# Mutations in a nanobody directed against lysozyme

The target was a lysozyme, a member of the enzyme group that cleaves bacterial cell-wall peptidoglycan.

Target sequence: MFKPIAILLLVVAGSFARQINNEGLKLIKSFEGFRANFYKDAVGIKTIGYGHACHANDCSHIHPPITEAQGSALLLKDLVSYENCVEKFVHLDDDKFAAMVSFVYNLGCGSLTQSTIGKYLRQHNYRGAAGQFHLWVHAGGKVLQGLVRRRNAERTLFCKSGGC

Starting nanobody sequence: EVQVVESGGGLVQPGGSLRLSCAASGFPPHTLIYAYGWYRQAPGNQHERVAIIANGDVTNYPDSVKGRFTISRDNAKNTGYLQMNSLKSEDTAVYYCATAVLDSKFEALYYWGQGTQVTVSS

This is the structural model for those sequences.
Amino acid sequence: MFKPIAILLLVVAGSFARQINNEGLKLIKSFEGFRANFYKDAVGIKTIGYGHACHANDCSHIHPPITEAQGSALLLKDLVSYENCVEKFVHLDDDKFAAMVSFVYNLGCGSLTQSTIGKYLRQHNYRGAAGQFHLWVHAGGKVLQGLVRRRNAERTLFCKSGGC
Amino acid sequence: EVQVVESGGGLVQPGGSLRLSCAASGFPPHTLIYAYGWYRQAPGNQHERVAIIANGDVTNYPDSVKGRFTISRDNAKNTGYLQMNSLKSEDTAVYYCATAVLDSKFEALYYWGQGTQVTVSS
């Protein structure tokens, strides 16, 4: 008499990262832009696709020209650490999550975890958090209009499901 | 006025560790600092970049420090860090932090610190 062994699919913490929704991915792609061939970023880091920077200067597994689909796959992989950063910090609805992932992808995880926007999110003060996006628009001591447009798009996505 | 100030240097025995800090001030609040770089110079040598963190928190290291040094940053505090482990006598140098911000043409503008001495000696 053999009992069927139930195979428990053990979901190890970190095996299934929460991913941003398609609207969030589209937002990030629109601001990063796509390049099929290697180039150097502003500080000389070898880069390709939707801003995929070659970690340790090692992209030997990438053979340009790459397709948009290959560039998208690289971006999805690059986003995992930022998706984990946001989810570990606070649980948000899908639109707010995607907006915050875009935000920290551009500015670094510390822009969430060490900031007033992070404080408001943990208080469930989404109106207060939404009002913080506009502040993050400076580079080189000046307001950069590209950052203004990016922050506005991120705030719009953040507020799409309400609560602002 | 923008200032960049290193701290955390000192004397350490071989195999020891140090953590350097790079505090940037004088930028407007909520400034995007594109990159932090750590450079070192021993007497008679040119500057060597030993770590950079930029675009998507991507890091690059030369082979001489790879696996021993770790760069990180906290943009909310305008601060960069260099964790140096398994230090060797050949790591003895003045360590400089540089911050890079982008101008409207996406060219890097660099701001440099004055340096902090690291001495590795038994």

The site on the target comprised strand residues such as Asp41 and Ile45, helical residues such as Glu32, Tyr82 and Leu107, and loops bearing Ala42, Val43, Cys54 and Trp136. All changes in binding described here, like the structures behind them, were predicted rather than measured. Each step was compared with the parent sequence, meaning the best design up to that point. Mutations always refer to the binder.

## Step 1: N55F

Binder Asn55, in CDR2, only grazed target Gly51 and Ala53. For the N55F variant, predicted affinity fell sharply, and the mutation was dropped. No reliable pose emerged, but a phenyl ring may have been too bulky here.

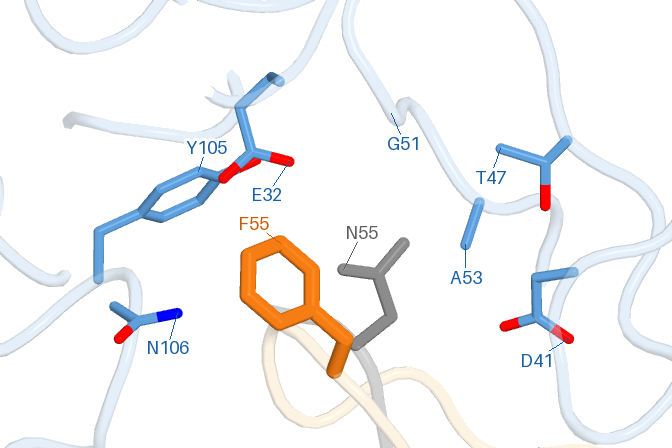
N55F, with the old side chain in gray, the new one in orange, and target residues including Gly51 and Ala53 in blue. Dashes in these pictures mark polar contacts in a single prediction; the text follows the consensus of the predictions, so the two can differ.

## Step 2: L32D+L102V

In CDR1, Leu32 lay against target Leu107 and Leu147 and shared a backbone hydrogen bond with His138. CDR3 Leu102 brushed target Ala42, Ala139, Gly140 and Leu144. Following L32D+L102V, the modelled complex was much less stable, and the pair was discarded. The pose was uncertain; a carboxylate among leucines was plausibly costly, although neither mutation was tested alone.

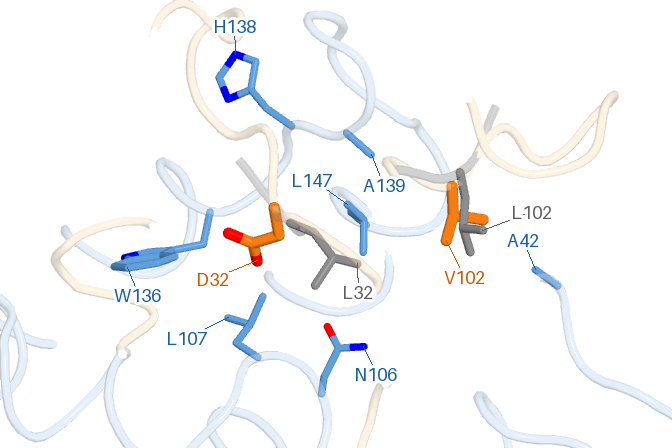
L32D+L102V laid onto the parent pose, near target Ala42, Leu107 and Leu147.

## Step 3: D57Y

CDR2 Asp57 hydrogen-bonded through its backbone to target Tyr82. The D57Y variant was predicted to be strongly detrimental and was rejected. Its placement was unresolved, and a backbone contact alone did not explain the loss.

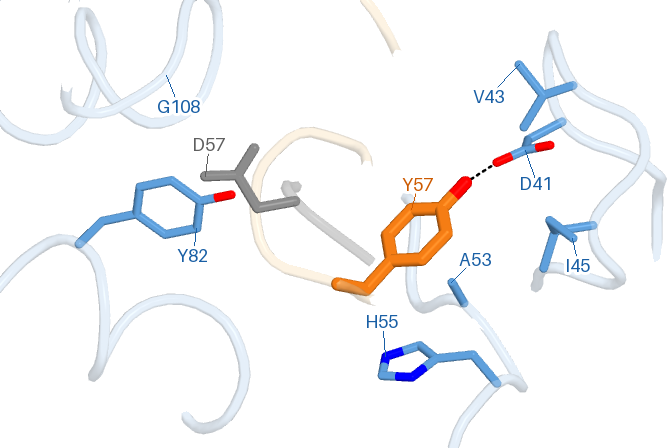
D57Y with target Ile45, His55 and Tyr82.

## Step 4: A35L

CDR1 Ala35 rested on target Val43. Were A35L adopted, the target was expected to be held far more weakly, so alanine stayed. No dependable structure resulted, but this contact probably left little room for leucine.

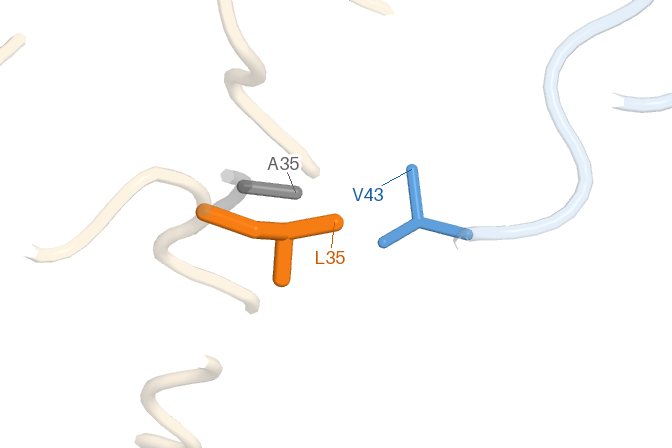
A35L beside target Val43.

## Step 5: T31L

CDR1 Thr31 contacted target His138. According to the structural model, T31L greatly decreased binding, and it was not kept. The new contacts were undefined; a longer, nonpolar side chain may have fitted poorly beside the target loop.

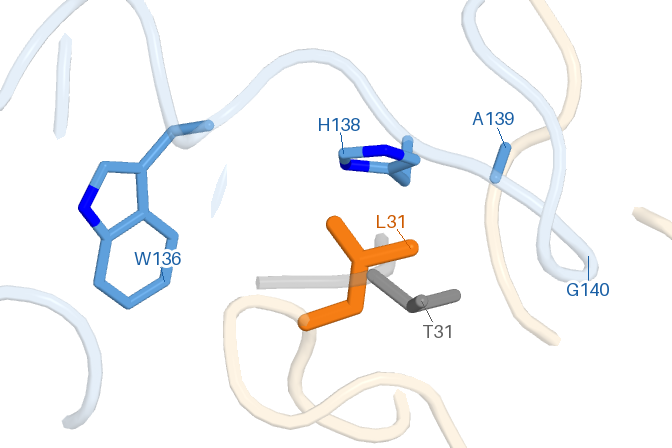
T31L with target Trp136, His138 and Ala139.

## Step 6: P28K+A108N

CDR1 Pro28 sat against target His138 and Gly141, and CDR3 Ala108 against target Ala42. For the double variant, computed affinity dropped steeply, leaving the parent sequence in place. No clear pose was found. Either larger, polar residue could have disrupted a compact contact.

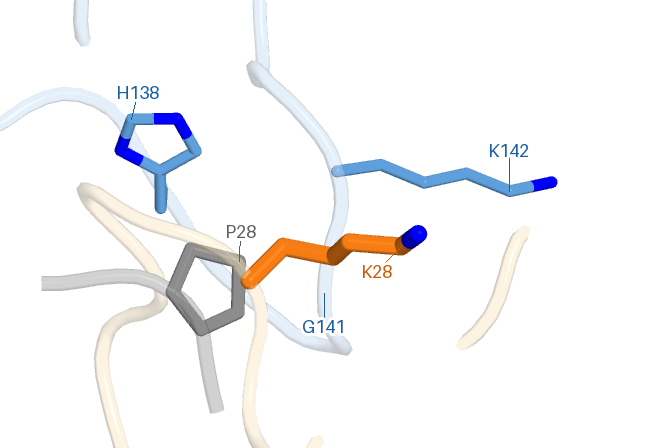
P28K overlaid on the parent pose, with target His138, Gly141 and Lys142.

## Step 7: Y110I

CDR3 Tyr110 made only glancing contact with target Ala42 and Val43. After Y110I, the predicted complex was less stable, and tyrosine was retained. The variant could not be placed reliably, and such marginal contacts did not account for the result.

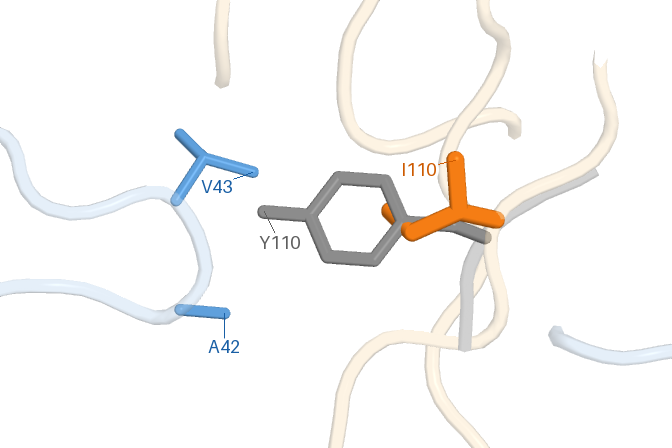
Y110I near target Ala42 and Val43.

## Step 8: H30G+Y110K

CDR1 His30 leaned on target Leu135 and Trp136, while binder Tyr110 skimmed target Ala42 and Val43. The computed verdict on H30G+Y110K was strongly unfavorable, and both mutations were dropped. The geometry was unresolved. Glycine presumably gave up the histidine's packing, but the lysine may also have contributed.

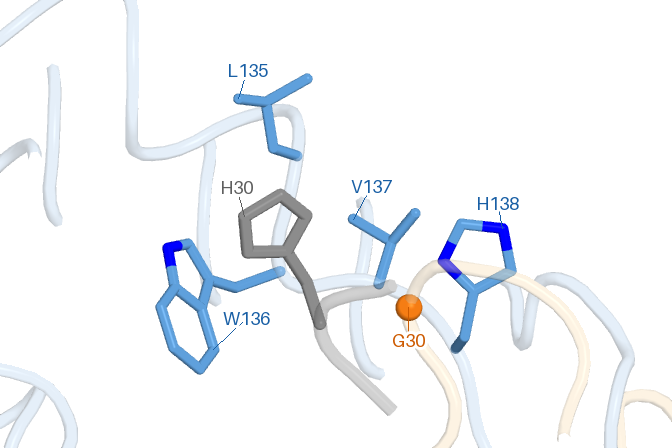
H30G superposed on the parent pose, with target Leu135 to His138.

## Step 9: L32N

Binder Leu32 touched target Leu107 and Leu147 and the backbone of His138. With L32N, the target was expected to be held about as tightly, and leucine was kept.

Asn32 preserved only the contact with target Leu107. Elsewhere, binder Ser104 met target Leu144, while binder Tyr34 and Val101 lost packing against target Asp41 and Gly140, respectively. The position apparently tolerated a neutral polar residue of similar size.

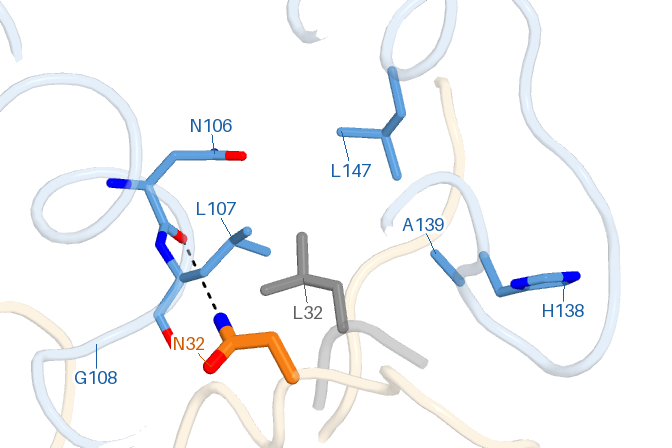
L32N with target Leu107, His138 and Leu147.

## Step 10: H30V+N60R

Binder His30 contacted target Leu135 and Trp136; CDR2 Asn60 hydrogen-bonded to the backbone of target Cys54 and touched Ala56. In the model, H30V+N60R severely reduced binding, and the pair was rejected. With no trustworthy pose, the loss of the ring and the bulk of arginine both remained possible causes.

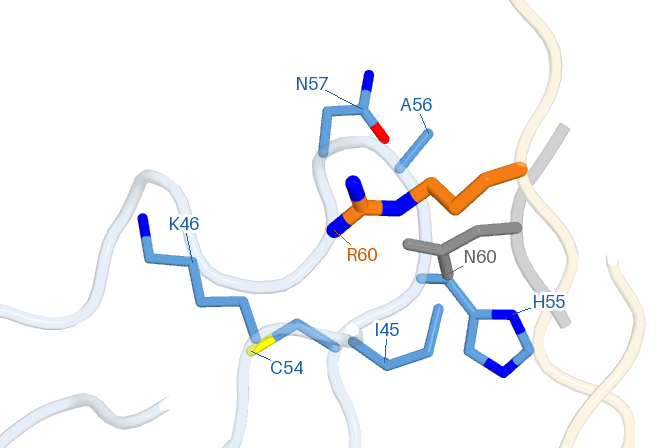
N60R with target Ile45, Cys54, Ala56 and Asn57.

## Step 11: Y34M

CDR1 Tyr34 hydrogen-bonded to target Asp41 and lay against both it and Val43. For Y34M, predicted affinity fell far below that of the parent sequence, which was retained. The pose was indeterminate, but methionine lacks the hydroxyl and ring that probably sustained these contacts.

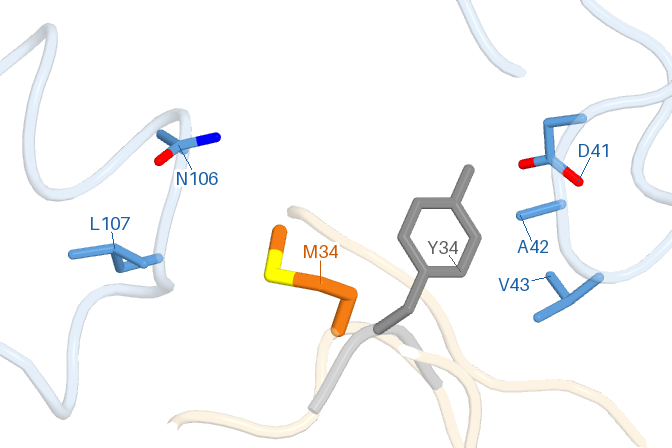
Y34M with target Asp41, Ala42 and Val43.

## Step 12: H30F+L32R

Binder His30 and Leu32 together covered target Leu135, Trp136, Leu107 and Leu147. Following H30F+L32R, the computed complex was far less stable, and neither mutation was kept. No settled pose emerged. A charge among the target's leucines was a likely liability, although phenylalanine's effect could not be separated.

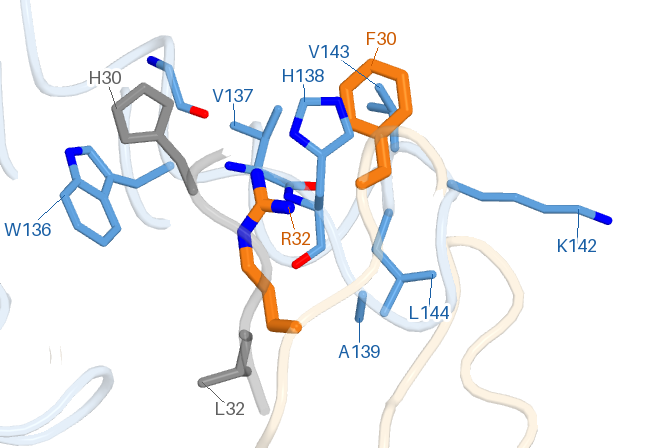
H30F+L32R laid onto the parent pose, near target Leu135, Trp136 and Leu144.

## Step 13: H30I

Binder His30, the partner of target Leu135 and Trp136, was mutated alone. H30I was predicted to be highly detrimental and was discarded. Although its contacts were uncertain, a β-branched side chain seemed a poor substitute for the flat imidazole.

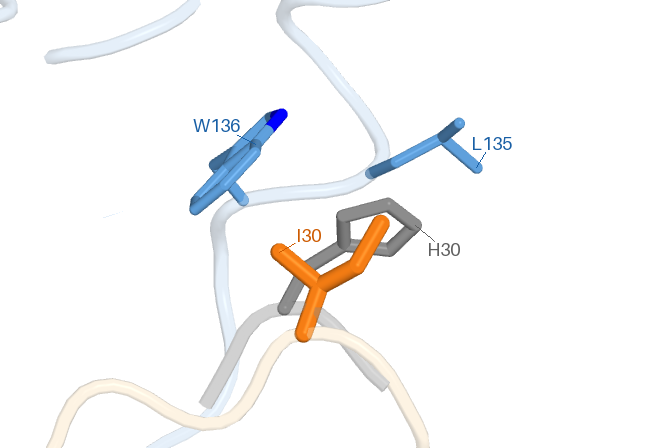
H30I beside target Leu135 and Trp136.

## Step 14: N60Q

Binder Asn60 engaged the backbone of target Cys54 and rested on Ala56. Were N60Q adopted, the predicted hold on the target would be about equal, so asparagine remained.

Gln60 kept the bond to target Cys54, touched Ile45 and hydrogen-bonded to Asn57, but binder Thr59 lost its backbone bond with target Ala56. The gains and losses may have cancelled.

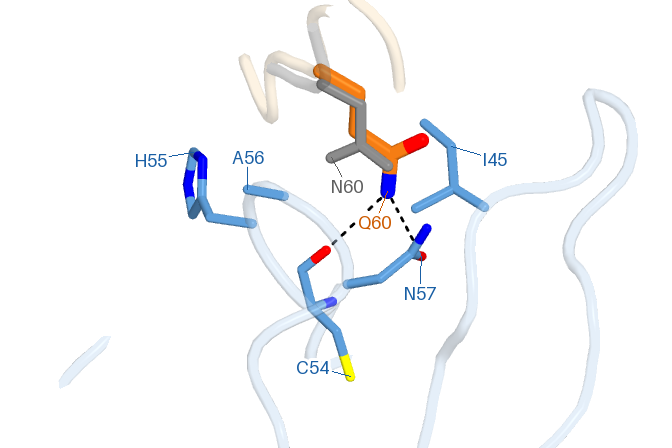
N60Q with target Ile45, Cys54 and Asn57.

## Step 15: G56R

CDR2 Gly56 offered only a backbone hydrogen bond to target Tyr82. According to the structural model, G56R increased binding, and the variant became the parent sequence.

Arg56 retained that bond, formed a salt bridge with target Glu32, lay against Tyr82 and Tyr105, and hydrogen-bonded to Tyr105, including its backbone. A long cationic side chain suited this acidic and aromatic patch, apparently enough to outweigh the nearby positive charge of target Arg150.

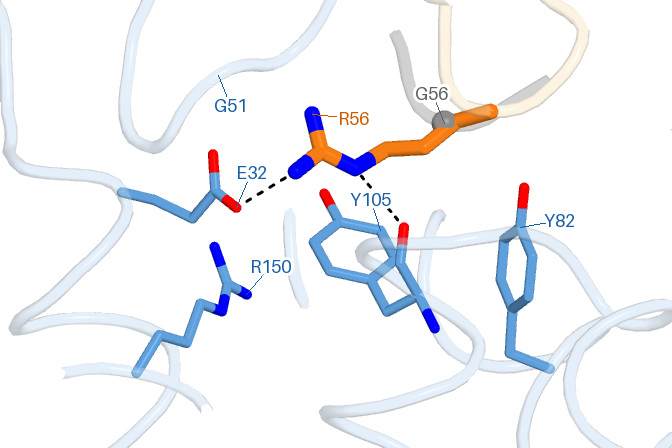
G56R with target Glu32, Tyr82, Tyr105 and Arg150.

## Step 16: L102Q+E107D

In CDR3, Leu102 lightly touched target Ala42, Ala139, Gly140 and Leu144, whereas Glu107 had no persistent partner. For L102Q+E107D, predicted affinity rose, and both mutations were carried forward.

Gln102 settled against target Ala42, which Asp107 just reached. Binder Asn60 gained a hydrogen bond to target Asn57, and binder Asp103 a salt bridge with target Lys142, although binder Lys105 approached the like-charged target Arg35. The loop may have shifted, but neither mutation could be credited individually.

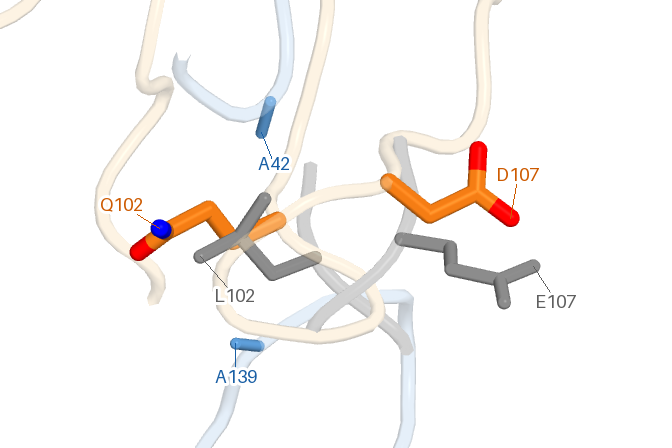
L102Q+E107D with target Ala42 and Ala139.

## Step 17: H30G+Q102L

Binder His30 lay on target Leu135 and Trp136, and binder Gln102 on target Ala42. Following H30G+Q102L, the modelled complex was less stable, so the parent sequence stood.

Gly30 merely skimmed target Leu135 through His138, and Leu102 resumed its faint contacts. Binder Asn60 lost its bond to target Asn57, although binder Arg49 recovered one to the backbone of target Val43 and binder Lys105 left target Arg35. Looser packing at either mutated position could have explained the decline.

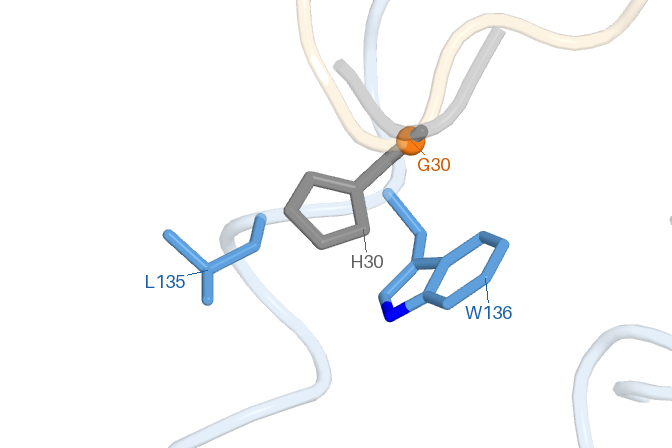
H30G beside target Leu135 and Trp136.

## Step 18: D103L

CDR3 Asp103 formed a salt bridge with target Lys142. The D103L variant was predicted to be beneficial and was adopted.

Leu103 exchanged the bridge for packing against target Ala139. Binder Arg49 hydrogen-bonded to the backbone of target Val43, and binder Val58 met target Ile45. Packing was lost between binder Pro28 and target His138 and Gly141, and between binder Tyr34 and target Asp41. Salt bridges carry a desolvation cost, so the nonpolar contact may have been worth more.

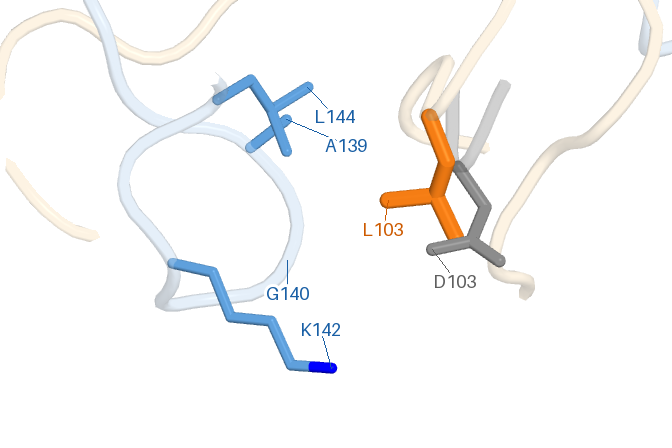
D103L with target Ala139, Lys142 and Leu144.

## G56R+L102Q+D103L+E107D

The best design combined these mutations. It was predicted to bind far better than the starting nanobody, with a confidently modelled interface.

Final sequence: EVQVVESGGGLVQPGGSLRLSCAASGFPPHTLIYAYGWYRQAPGNQHERVAIIANRDVTNYPDSVKGRFTISRDNAKNTGYLQMNSLKSEDTAVYYCATAVQLSKFDALYYWGQGTQVTVSS

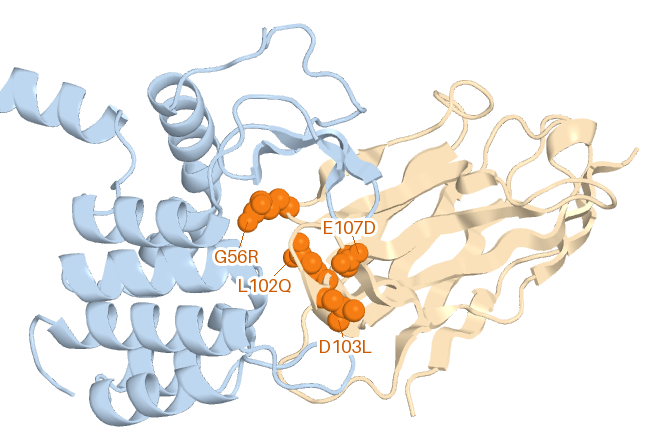
The final complex, with the target in pale blue, the binder in pale orange, and side chains differing from the start as orange spheres.

## What the predictions favored

In CDR1, the predictions favored histidine at 30 against target Leu135 and Trp136, threonine at 31, tyrosine at 34 for target Asp41, and a small residue at 35 against target Val43. Binder position 32 accepted leucine or asparagine beside target Leu107. In CDR2, they favored arginine at 56 for target Glu32, Tyr82 and Tyr105, and either amide at 60 for the backbone of target Cys54. In CDR3, they favored leucine at 103 against target Ala139, together with the binder pair Gln102 and Asp107.

The predictions argued against leucine at binder positions 31 and 35, aromatic replacements at 55 and 57, methionine at 34, and isoleucine at 30 or 110. Charged residues at 32 also fared poorly, although they were tested only alongside other mutations.